# Nanobody variants against a DUF2312 domain-containing protein

The target was a DUF2312 domain-containing protein from Hyphomicrobiales.

Target sequence: MDKTTLLTLFTEARRRAEAGDLDIMAQYEIIRELEKQGLPSEKARAILARLIEAQDIDLAEMERLLDVMDQG

Starting nanobody, numbered sequentially along the chain: QVQLQESGGGLVQPGGSLRLSCAASGSISNIYRMGWYRQAPGKQREPVAISAGERSSNYAEPVKGRFTISRDNAQNKVYLQMNSLKPEDTAVYYCWLLDRTTLDISWGQGTQVTVSS

In silico complex, binder last:
């Protein structure tokens, strides 16, 4: 796989990971507000868990691609 | 419980630099994220920088190119190098940590950064 293709794949994974960071933080603010008010939060925490799992996939792909590019 | 202690805030002139530090201690199981939020007077708390892994960092648009987050995993510390500071950077800066095991976010008490001539 040439370096241009590797950079494209990395850039795409980075964009997804950046969006995922924002989603995780926004979701935690929702959870915090529910719990501050004593409202049920279990569905919101399930969403957070899924967002973190998706983020793990994108971060793992970024690290893998960096390792491939560094090995050169 | 996780305890977060920020340091390095202060008063600085526009164009100046500061380096914030945050040390995590206590019952730390698995740090997923560490980072910085800030809250200016009369505004909502907003993200500044997030360190996700060895080579993954995300920055809020107003600070890109001026702020650098770095992480010392061995000492459970995160740093924020703030260069080319502007008056609009004036805020309380909060360190935060997301624990992978509990999926909870811990916050520090905050450190004041004031950028004024």
């Amino acid at each position: 796989m040439d370096k241009t293709t590797l950079l494209t794949l990395f850039t795409e994974a980075r964009r997804r990971a950046e969006a995922g960071d924002l989603d995780i933080m926004a979701q935690y603010e929702i959870i915090r507000e529910l719990e501050k008010q004593g409202l049920p939060s279990e569905k919101a925490r399930a969403i957070l868990a899924r967002l973190i799992e998706a983020q793990d996939i994108d971060l793992a792909e970024m690290e893998r691609l960096l390792d491939v590019m560094d090995q050169g | 419980q996780v305890q977060l202690q920020e340091s390095g805030g202060g008063l600085v002139q526009p164009g100046g630099s500061l380096r914030l530090s945050c040390a995590a201690s206590g019952s730390i199981s698995n740090i997923y994220r560490m980072g910085w939020y800030r809250q200016a007077p009369g505004k909502q708390r907003e993200p500044v920088a997030i360190s996700a892994g060895e080579r993954s960092s995300n920055y809020a648009e107003p600070v890109k190119g001026r702020f650098t987050i770095s992480r010392d995993n061995a000492q459970n510390k995160v740093y924020l190098q703030m260069n080319s500071l502007k008056p609009e950077d004036t805020a309380v800066y909060y360190c935060w940590l997301l624990d992978r095991t509990t999926l909870d976010i811990s916050w520090g008490q905050g450190t004041q950064v004031t950028v004024s001539s």

All structures and binding effects below are model predictions, and experiments might show otherwise.

## The charged contacts of CDR2 and CDR3

The binder change Arg55Asp appeared detrimental to predicted binding. In CDR2, Arg55 had formed salt bridges with target Glu63, Asp67 and Asp70 and rested against Leu66. The variant could not be placed reliably on the target, probably because a carboxylate was repelled by the acidic patch that arginine had complemented.

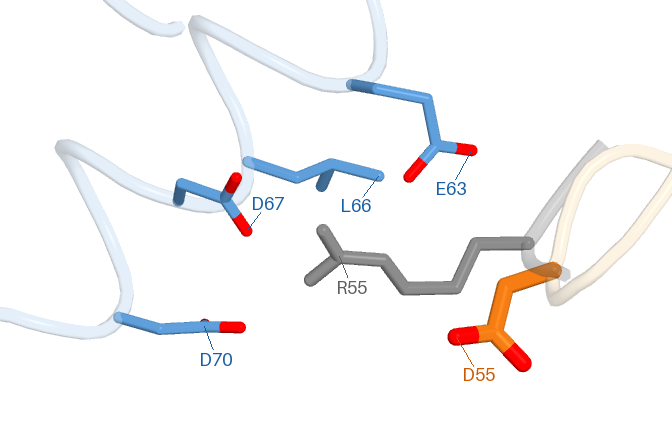
Arg55Asp, laid onto the earlier pose near target Glu63, Leu66, Asp67 and Asp70, with the old side chain gray, the new one orange and target residues blue. Only one of the repeated predictions is pictured each time, with dashes for its possible hydrogen bonds; the discussion ignores those that don't recur across predictions.

The Asp104Asn variant was predicted to bind about as well as the starting design, which was retained. The neutral amide only grazed target Arg45, with which this CDR3 aspartate had formed a salt bridge, while binder Pro47 gained contact with target Leu22. The salt bridge therefore seemed dispensable.

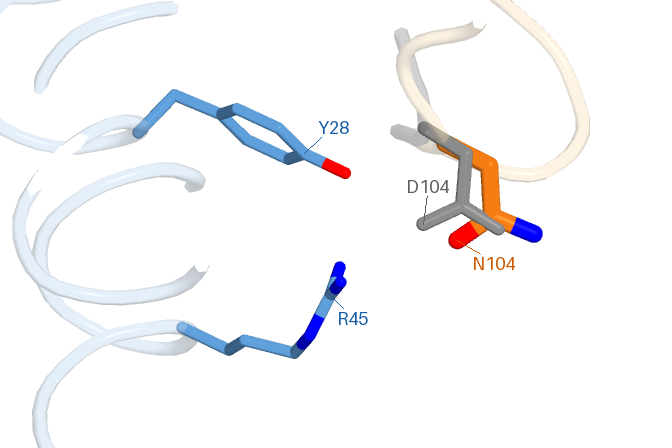
Asp104Asn, with target Tyr28 and Arg45.

With Asp104Glu and Ile105Thr together, the complex was expected to be less stable. Besides the Asp104 salt bridge, this stretch of CDR3 had supplied Ile105, which lay against target Met25 and Tyr28 and hydrogen-bonded to Tyr28 through its backbone. No dependable binding mode emerged. Threonine offers less nonpolar surface than isoleucine, but its effect could not be separated from that of the longer acid.

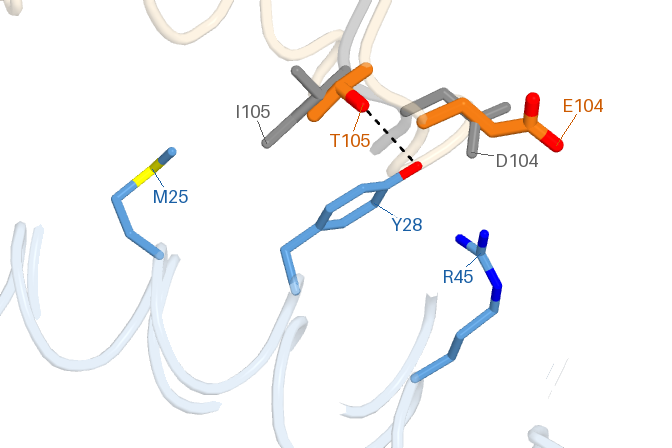
Asp104Glu and Ile105Thr, with target Met25, Tyr28 and Arg45.

## CDR2 on either side of Arg55

The pair Glu54Gln and Ser56Gly appeared unfavorable for binding in the model. Binder Glu54 had sat near the like-charged target Glu63, and Ser56 had only brushed Leu59, Met62 and Glu63. These contacts did not explain why the variant's placement became uncertain, although glycine may have loosened the loop.

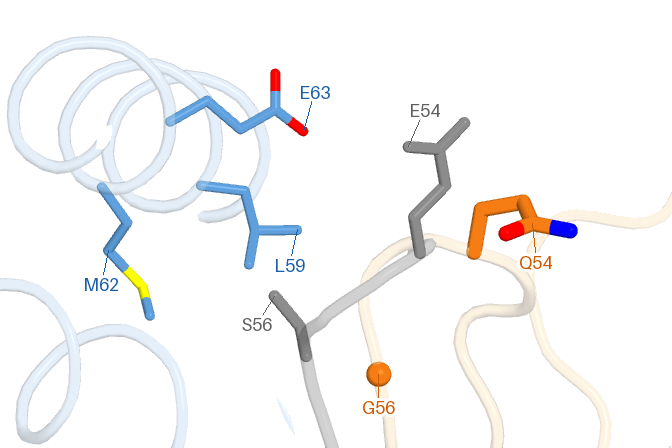
Glu54Gln and Ser56Gly, with target Leu59, Met62 and Glu63.

The Asn58His variant was computed to be about as good a binder as the starting design. Asn58, in CDR2, had leaned on target Glu18. Histidine kept that contact and also packed against and hydrogen-bonded to Asp21, without an evident net gain, so it was not adopted.

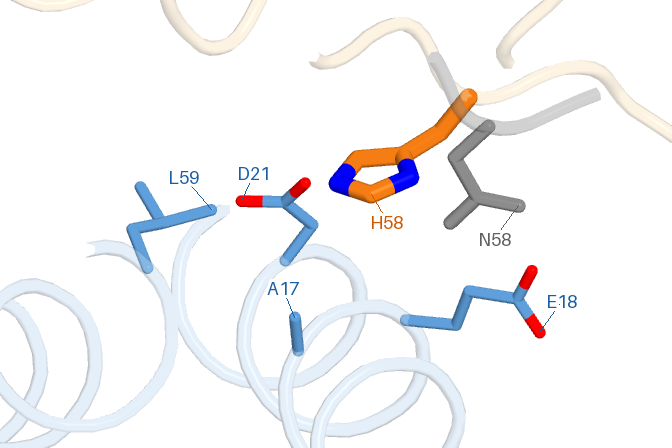
Asn58His, with target Ala17, Glu18, Asp21 and Leu59.

Introducing Glu54Pro and Ser56Gln left the predicted stability of the complex about the same. Proline removed the negative charge near target Glu63 and made no lasting contact, while glutamine reached Met62 more fully than serine had. Neither original side chain seemed essential, and the starting design remained the best so far.

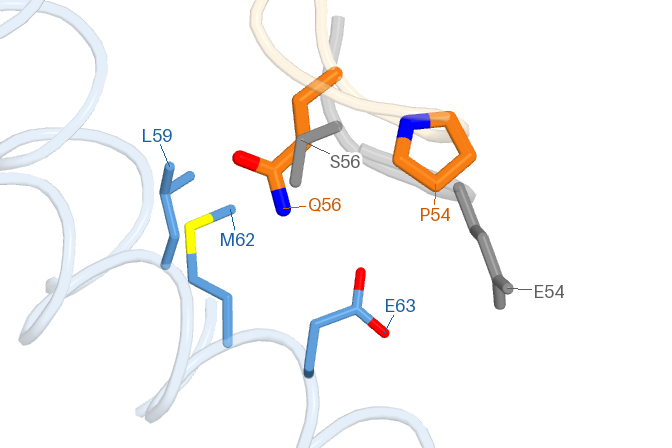
Glu54Pro and Ser56Gln, with target Leu59, Met62 and Glu63.

## CDR3 around target Tyr28

The pair Trp96Phe and Leu98His appeared strongly beneficial to predicted binding. Binder Trp96 had rested on target Met25, and Leu98 had made only glancing contact with Ile24 and Ile52. Both new rings packed against target Tyr28, and His98 also hydrogen-bonded to it.

The nanobody shifted on the target. Binder Arg33 gained a hydrogen bond to target Gln55, framework Tyr37 gained one to the Met25 backbone, and framework Arg45 met target Glu29. In exchange, binder Tyr32 lost its hydrogen bond to the target Ile52 backbone, and Arg55 lost its salt bridges to Asp67 and Asp70. A closer fit around Tyr28 plausibly outweighed these losses, though neither change could be credited alone. Both were carried forward.

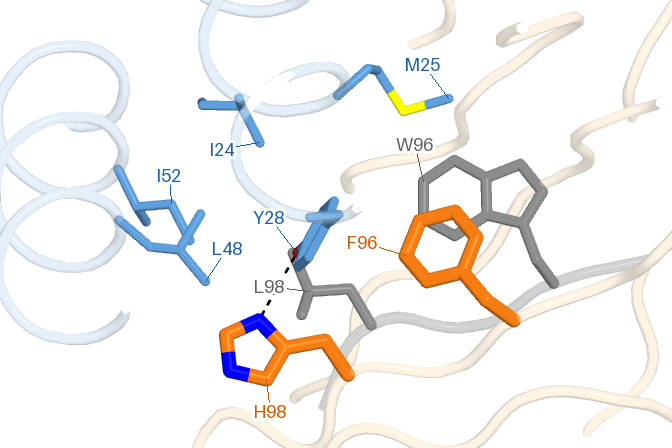
Trp96Phe and Leu98His, with target Ile24, Met25, Tyr28, Leu48 and Ile52.

The Ile105Leu variant was predicted to be a much worse binder than the best design so far. In the shifted pose, Ile105 had nestled against target Tyr28, Ile31 and Arg45. Leucine touched Met25 and Tyr28 instead, and binder Asn58 lost a hydrogen bond to target Asp21. Since the two side chains are isomers, shape seemed to matter here as well as hydrophobicity.

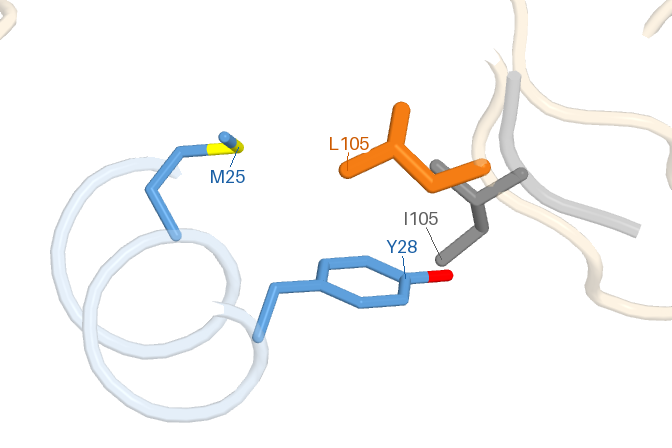
Ile105Leu, with the old binder laid onto the new pose, beside target Met25 and Tyr28.

With Ile105Asp, the modelled complex was far less stable, and no reliable pose was found. Aspartate might in principle have paired with target Arg45, but it probably could not replace isoleucine's nonpolar contact with Tyr28 and Ile31, where burying a charge would be costly.

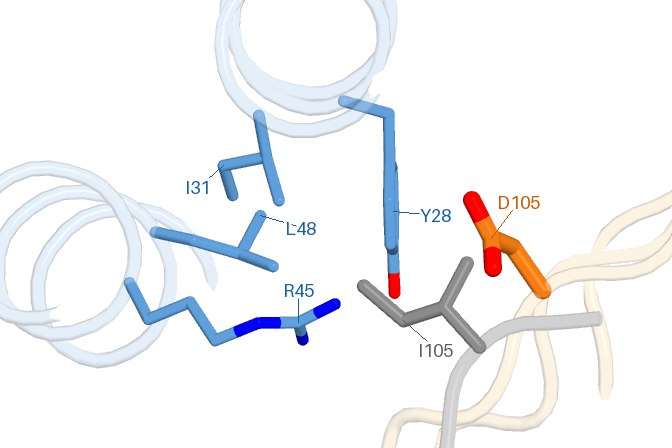
Ile105Asp, with target Tyr28, Ile31, Arg45 and Leu48.

## The central contacts and their flanks

Arg33Met, in CDR1, appeared inconsequential for predicted binding and was not kept. Arginine had lain against target Ile52 and hydrogen-bonded to Gln55, whereas methionine settled against Tyr28. In this background, the new nonpolar contact may have offset those given up.

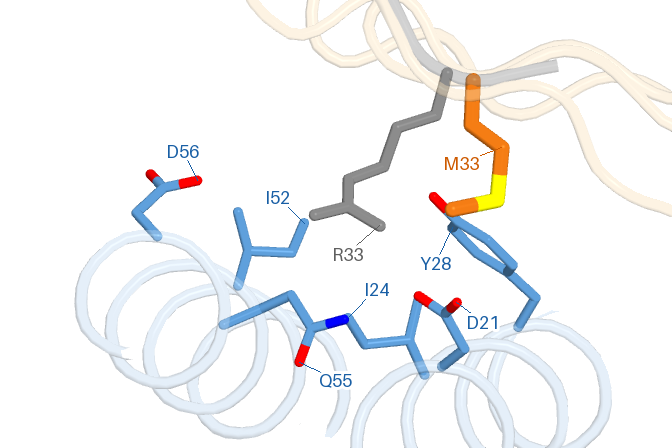
Arg33Met, with target Asp21, Ile24, Tyr28, Ile52, Gln55 and Asp56.

The variant carrying His98Leu and Ile105Val was computed to bind far more weakly than the best design so far, and its position on the target was unresolved. Returning to leucine removed the ring that had hydrogen-bonded to target Tyr28, while valine shortened the side chain that had reached Tyr28, Ile31 and Arg45. Either or both could have been responsible.

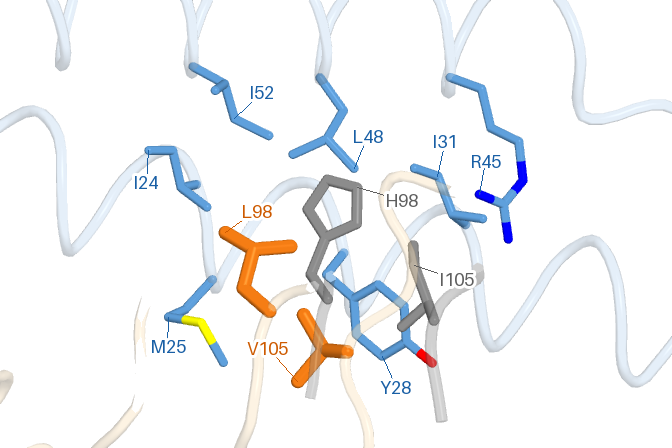
His98Leu and Ile105Val, with target Ile24, Met25, Tyr28, Ile31, Arg45, Leu48 and Ile52.

His98Val alone was expected to make the complex much less stable. Valine still touched target Tyr28 but could not hydrogen-bond to it, and the pose moved. Binder Leu103 gained a backbone hydrogen bond to Tyr28 and contact with Ile52. However, binder Phe96 left target Tyr28, Ile105 left Ile31, and framework Arg45 left Glu29. This suggested that histidine's polar ring helped hold the surrounding contacts in register.

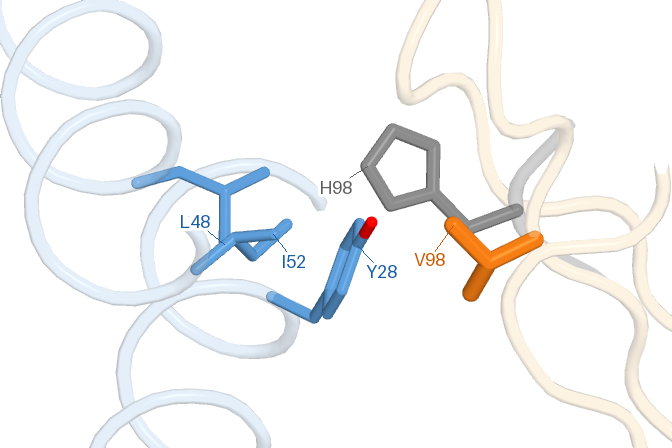
His98Val, with target Tyr28, Leu48 and Ile52.

The combination of Asn58His and Arg100Tyr appeared highly detrimental to modelled binding, with no credible placement. Binder Asn58 had by then been hydrogen-bonding to the target Glu18 backbone and to Asp21, and Arg100 in CDR3 had formed a salt bridge with Asp56. Loss of that positive charge was one possible cause. Histidine at 58 had been tolerated only before the pose shifted, however, so it could not be excluded.

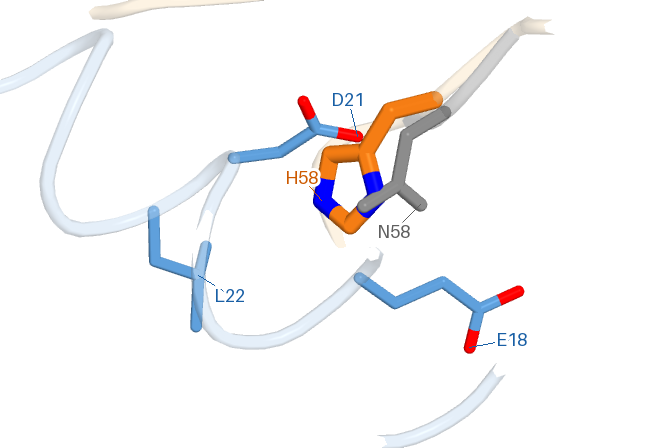
Asn58His, laid onto the earlier pose, with target Glu18, Asp21 and Leu22.

## The CDR1 edge and the neighboring loops

The Tyr32Asp variant was predicted to be a better binder than the best design so far. Tyr32, in CDR1, had lacked a persistent target contact since the shift. Aspartate lay near the like-charged target Asp56, which by itself did not explain the gain. Binder Arg55 acquired a salt bridge with Asp56, so the benefit may have been indirect, through the positioning of nearby arginine side chains. Asp32 was carried forward with Phe96 and His98.

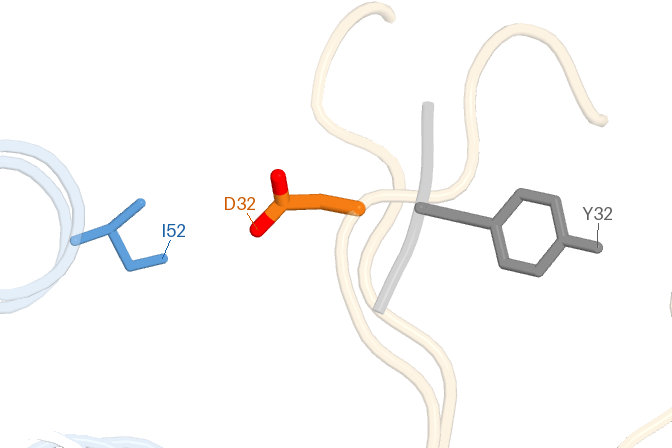
Tyr32Asp, with target Ile52.

Once Ile105Pro was added, the computed complex was far less stable. Proline kept contact with target Tyr28 but lost Ile31 and Arg45, and a regained salt bridge between binder Asp104 and target Arg45 did not compensate. Its short ring, which also constrains the backbone, presumably could not fill the space that isoleucine occupied.

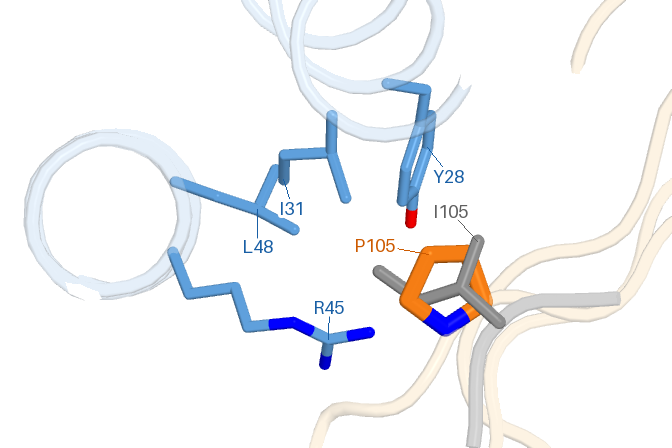
Ile105Pro, with target Tyr28, Ile31, Arg45 and Leu48.

Arg33Met, now in the Asp32 background, appeared strongly detrimental to predicted binding. Here Arg33 had formed a salt bridge with target Asp56 in addition to its contacts with Ile52 and Gln55. With methionine, no well-defined complex was obtained. The contrast with the earlier neutral result suggested that this positive charge became important once binder Asp32 lay close to target Asp56.

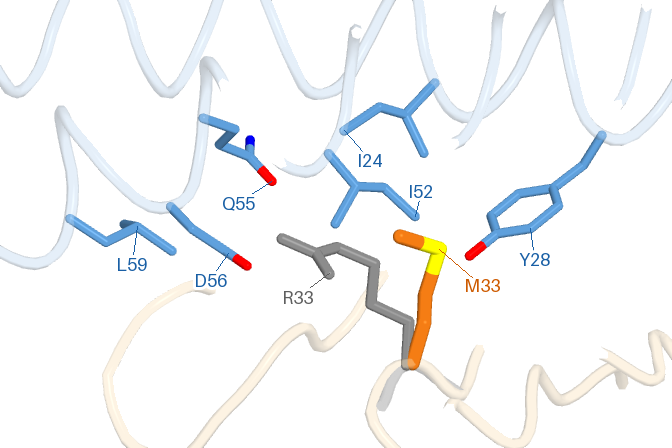
Arg33Met, laid onto the earlier pose, with target Ile24, Tyr28, Ile52, Gln55, Asp56 and Leu59.

The variant with Asn58Asp and His98Val was modelled as a much worse binder than the best design so far. Aspartate lost asparagine's hydrogen bonds to the target Glu18 backbone and Asp21, and set a negative charge against Asp21. Valine again touched Tyr28 without a hydrogen bond. Binder Phe96 and Leu103 gained contact with target Met25 and Ala49, respectively, while Ile105 lost target Arg45. His98Val had already been damaging alone, so the share due to Asn58Asp remained unknown.

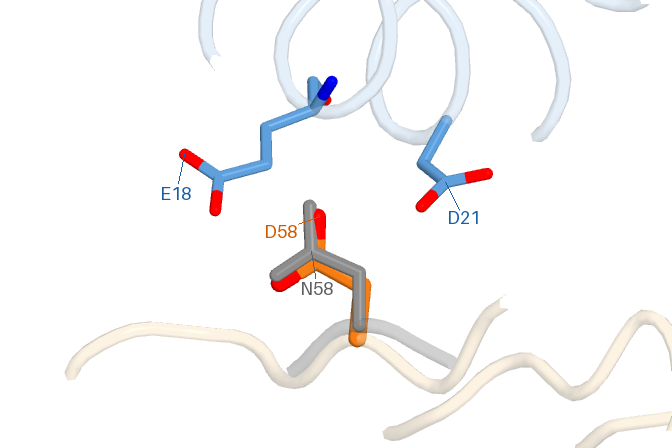
Asn58Asp, with target Glu18 and Asp21.

## The interface as a whole

The best design overall carried Tyr32Asp, Trp96Phe and Leu98His. It was predicted to bind far better than the starting nanobody, with moderate confidence in the modelled interface.

Final sequence: QVQLQESGGGLVQPGGSLRLSCAASGSISNIDRMGWYRQAPGKQREPVAISAGERSSNYAEPVKGRFTISRDNAQNKVYLQMNSLKPEDTAVYYCFLHDRTTLDISWGQGTQVTVSS

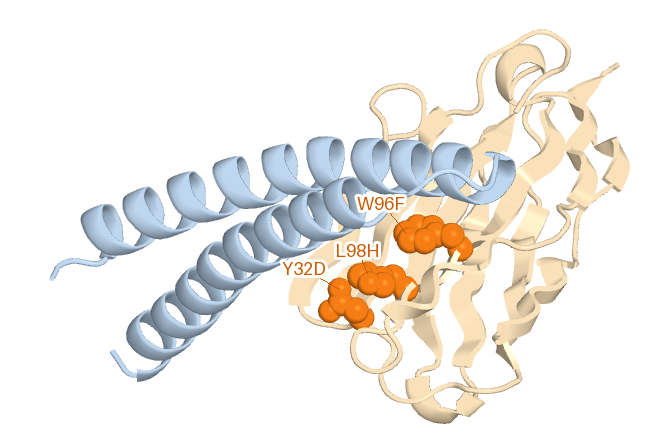
The final complex, with the target pale blue, the binder pale orange and the side chains that differ from the start as orange spheres.

The predictions favored a binder that closely surrounded Tyr28 on the target's helical surface. This was done by a polar, hydrogen-bonding ring at binder position 98 (histidine), phenylalanine at 96, which was introduced only together with it, and isoleucine at 105, which also reached target Ile31 and Arg45. Framework residues extended this patch: Tyr37 and Pro47 lay on target Met25, Trp107 on Tyr28 and Arg32, and the binder's Arg45 paired with target Glu29.

Around this center, the predictions favored positive charges and hydrogen-bond donors facing the target's acids. Binder Arg33 and Arg55 engaged target Asp56, Arg55 also reached Glu63, and Asn58 bonded to Asp21 and the Glu18 backbone. Aspartate was preferred to tyrosine at 32, but only with Arg33 beside it. Positions 54, 56 and 104 tolerated some changes in the starting pose. The changes to avoid were an acid at 55, a small aliphatic side chain at 98, and any of the tested replacements for Ile105, even its isomer leucine.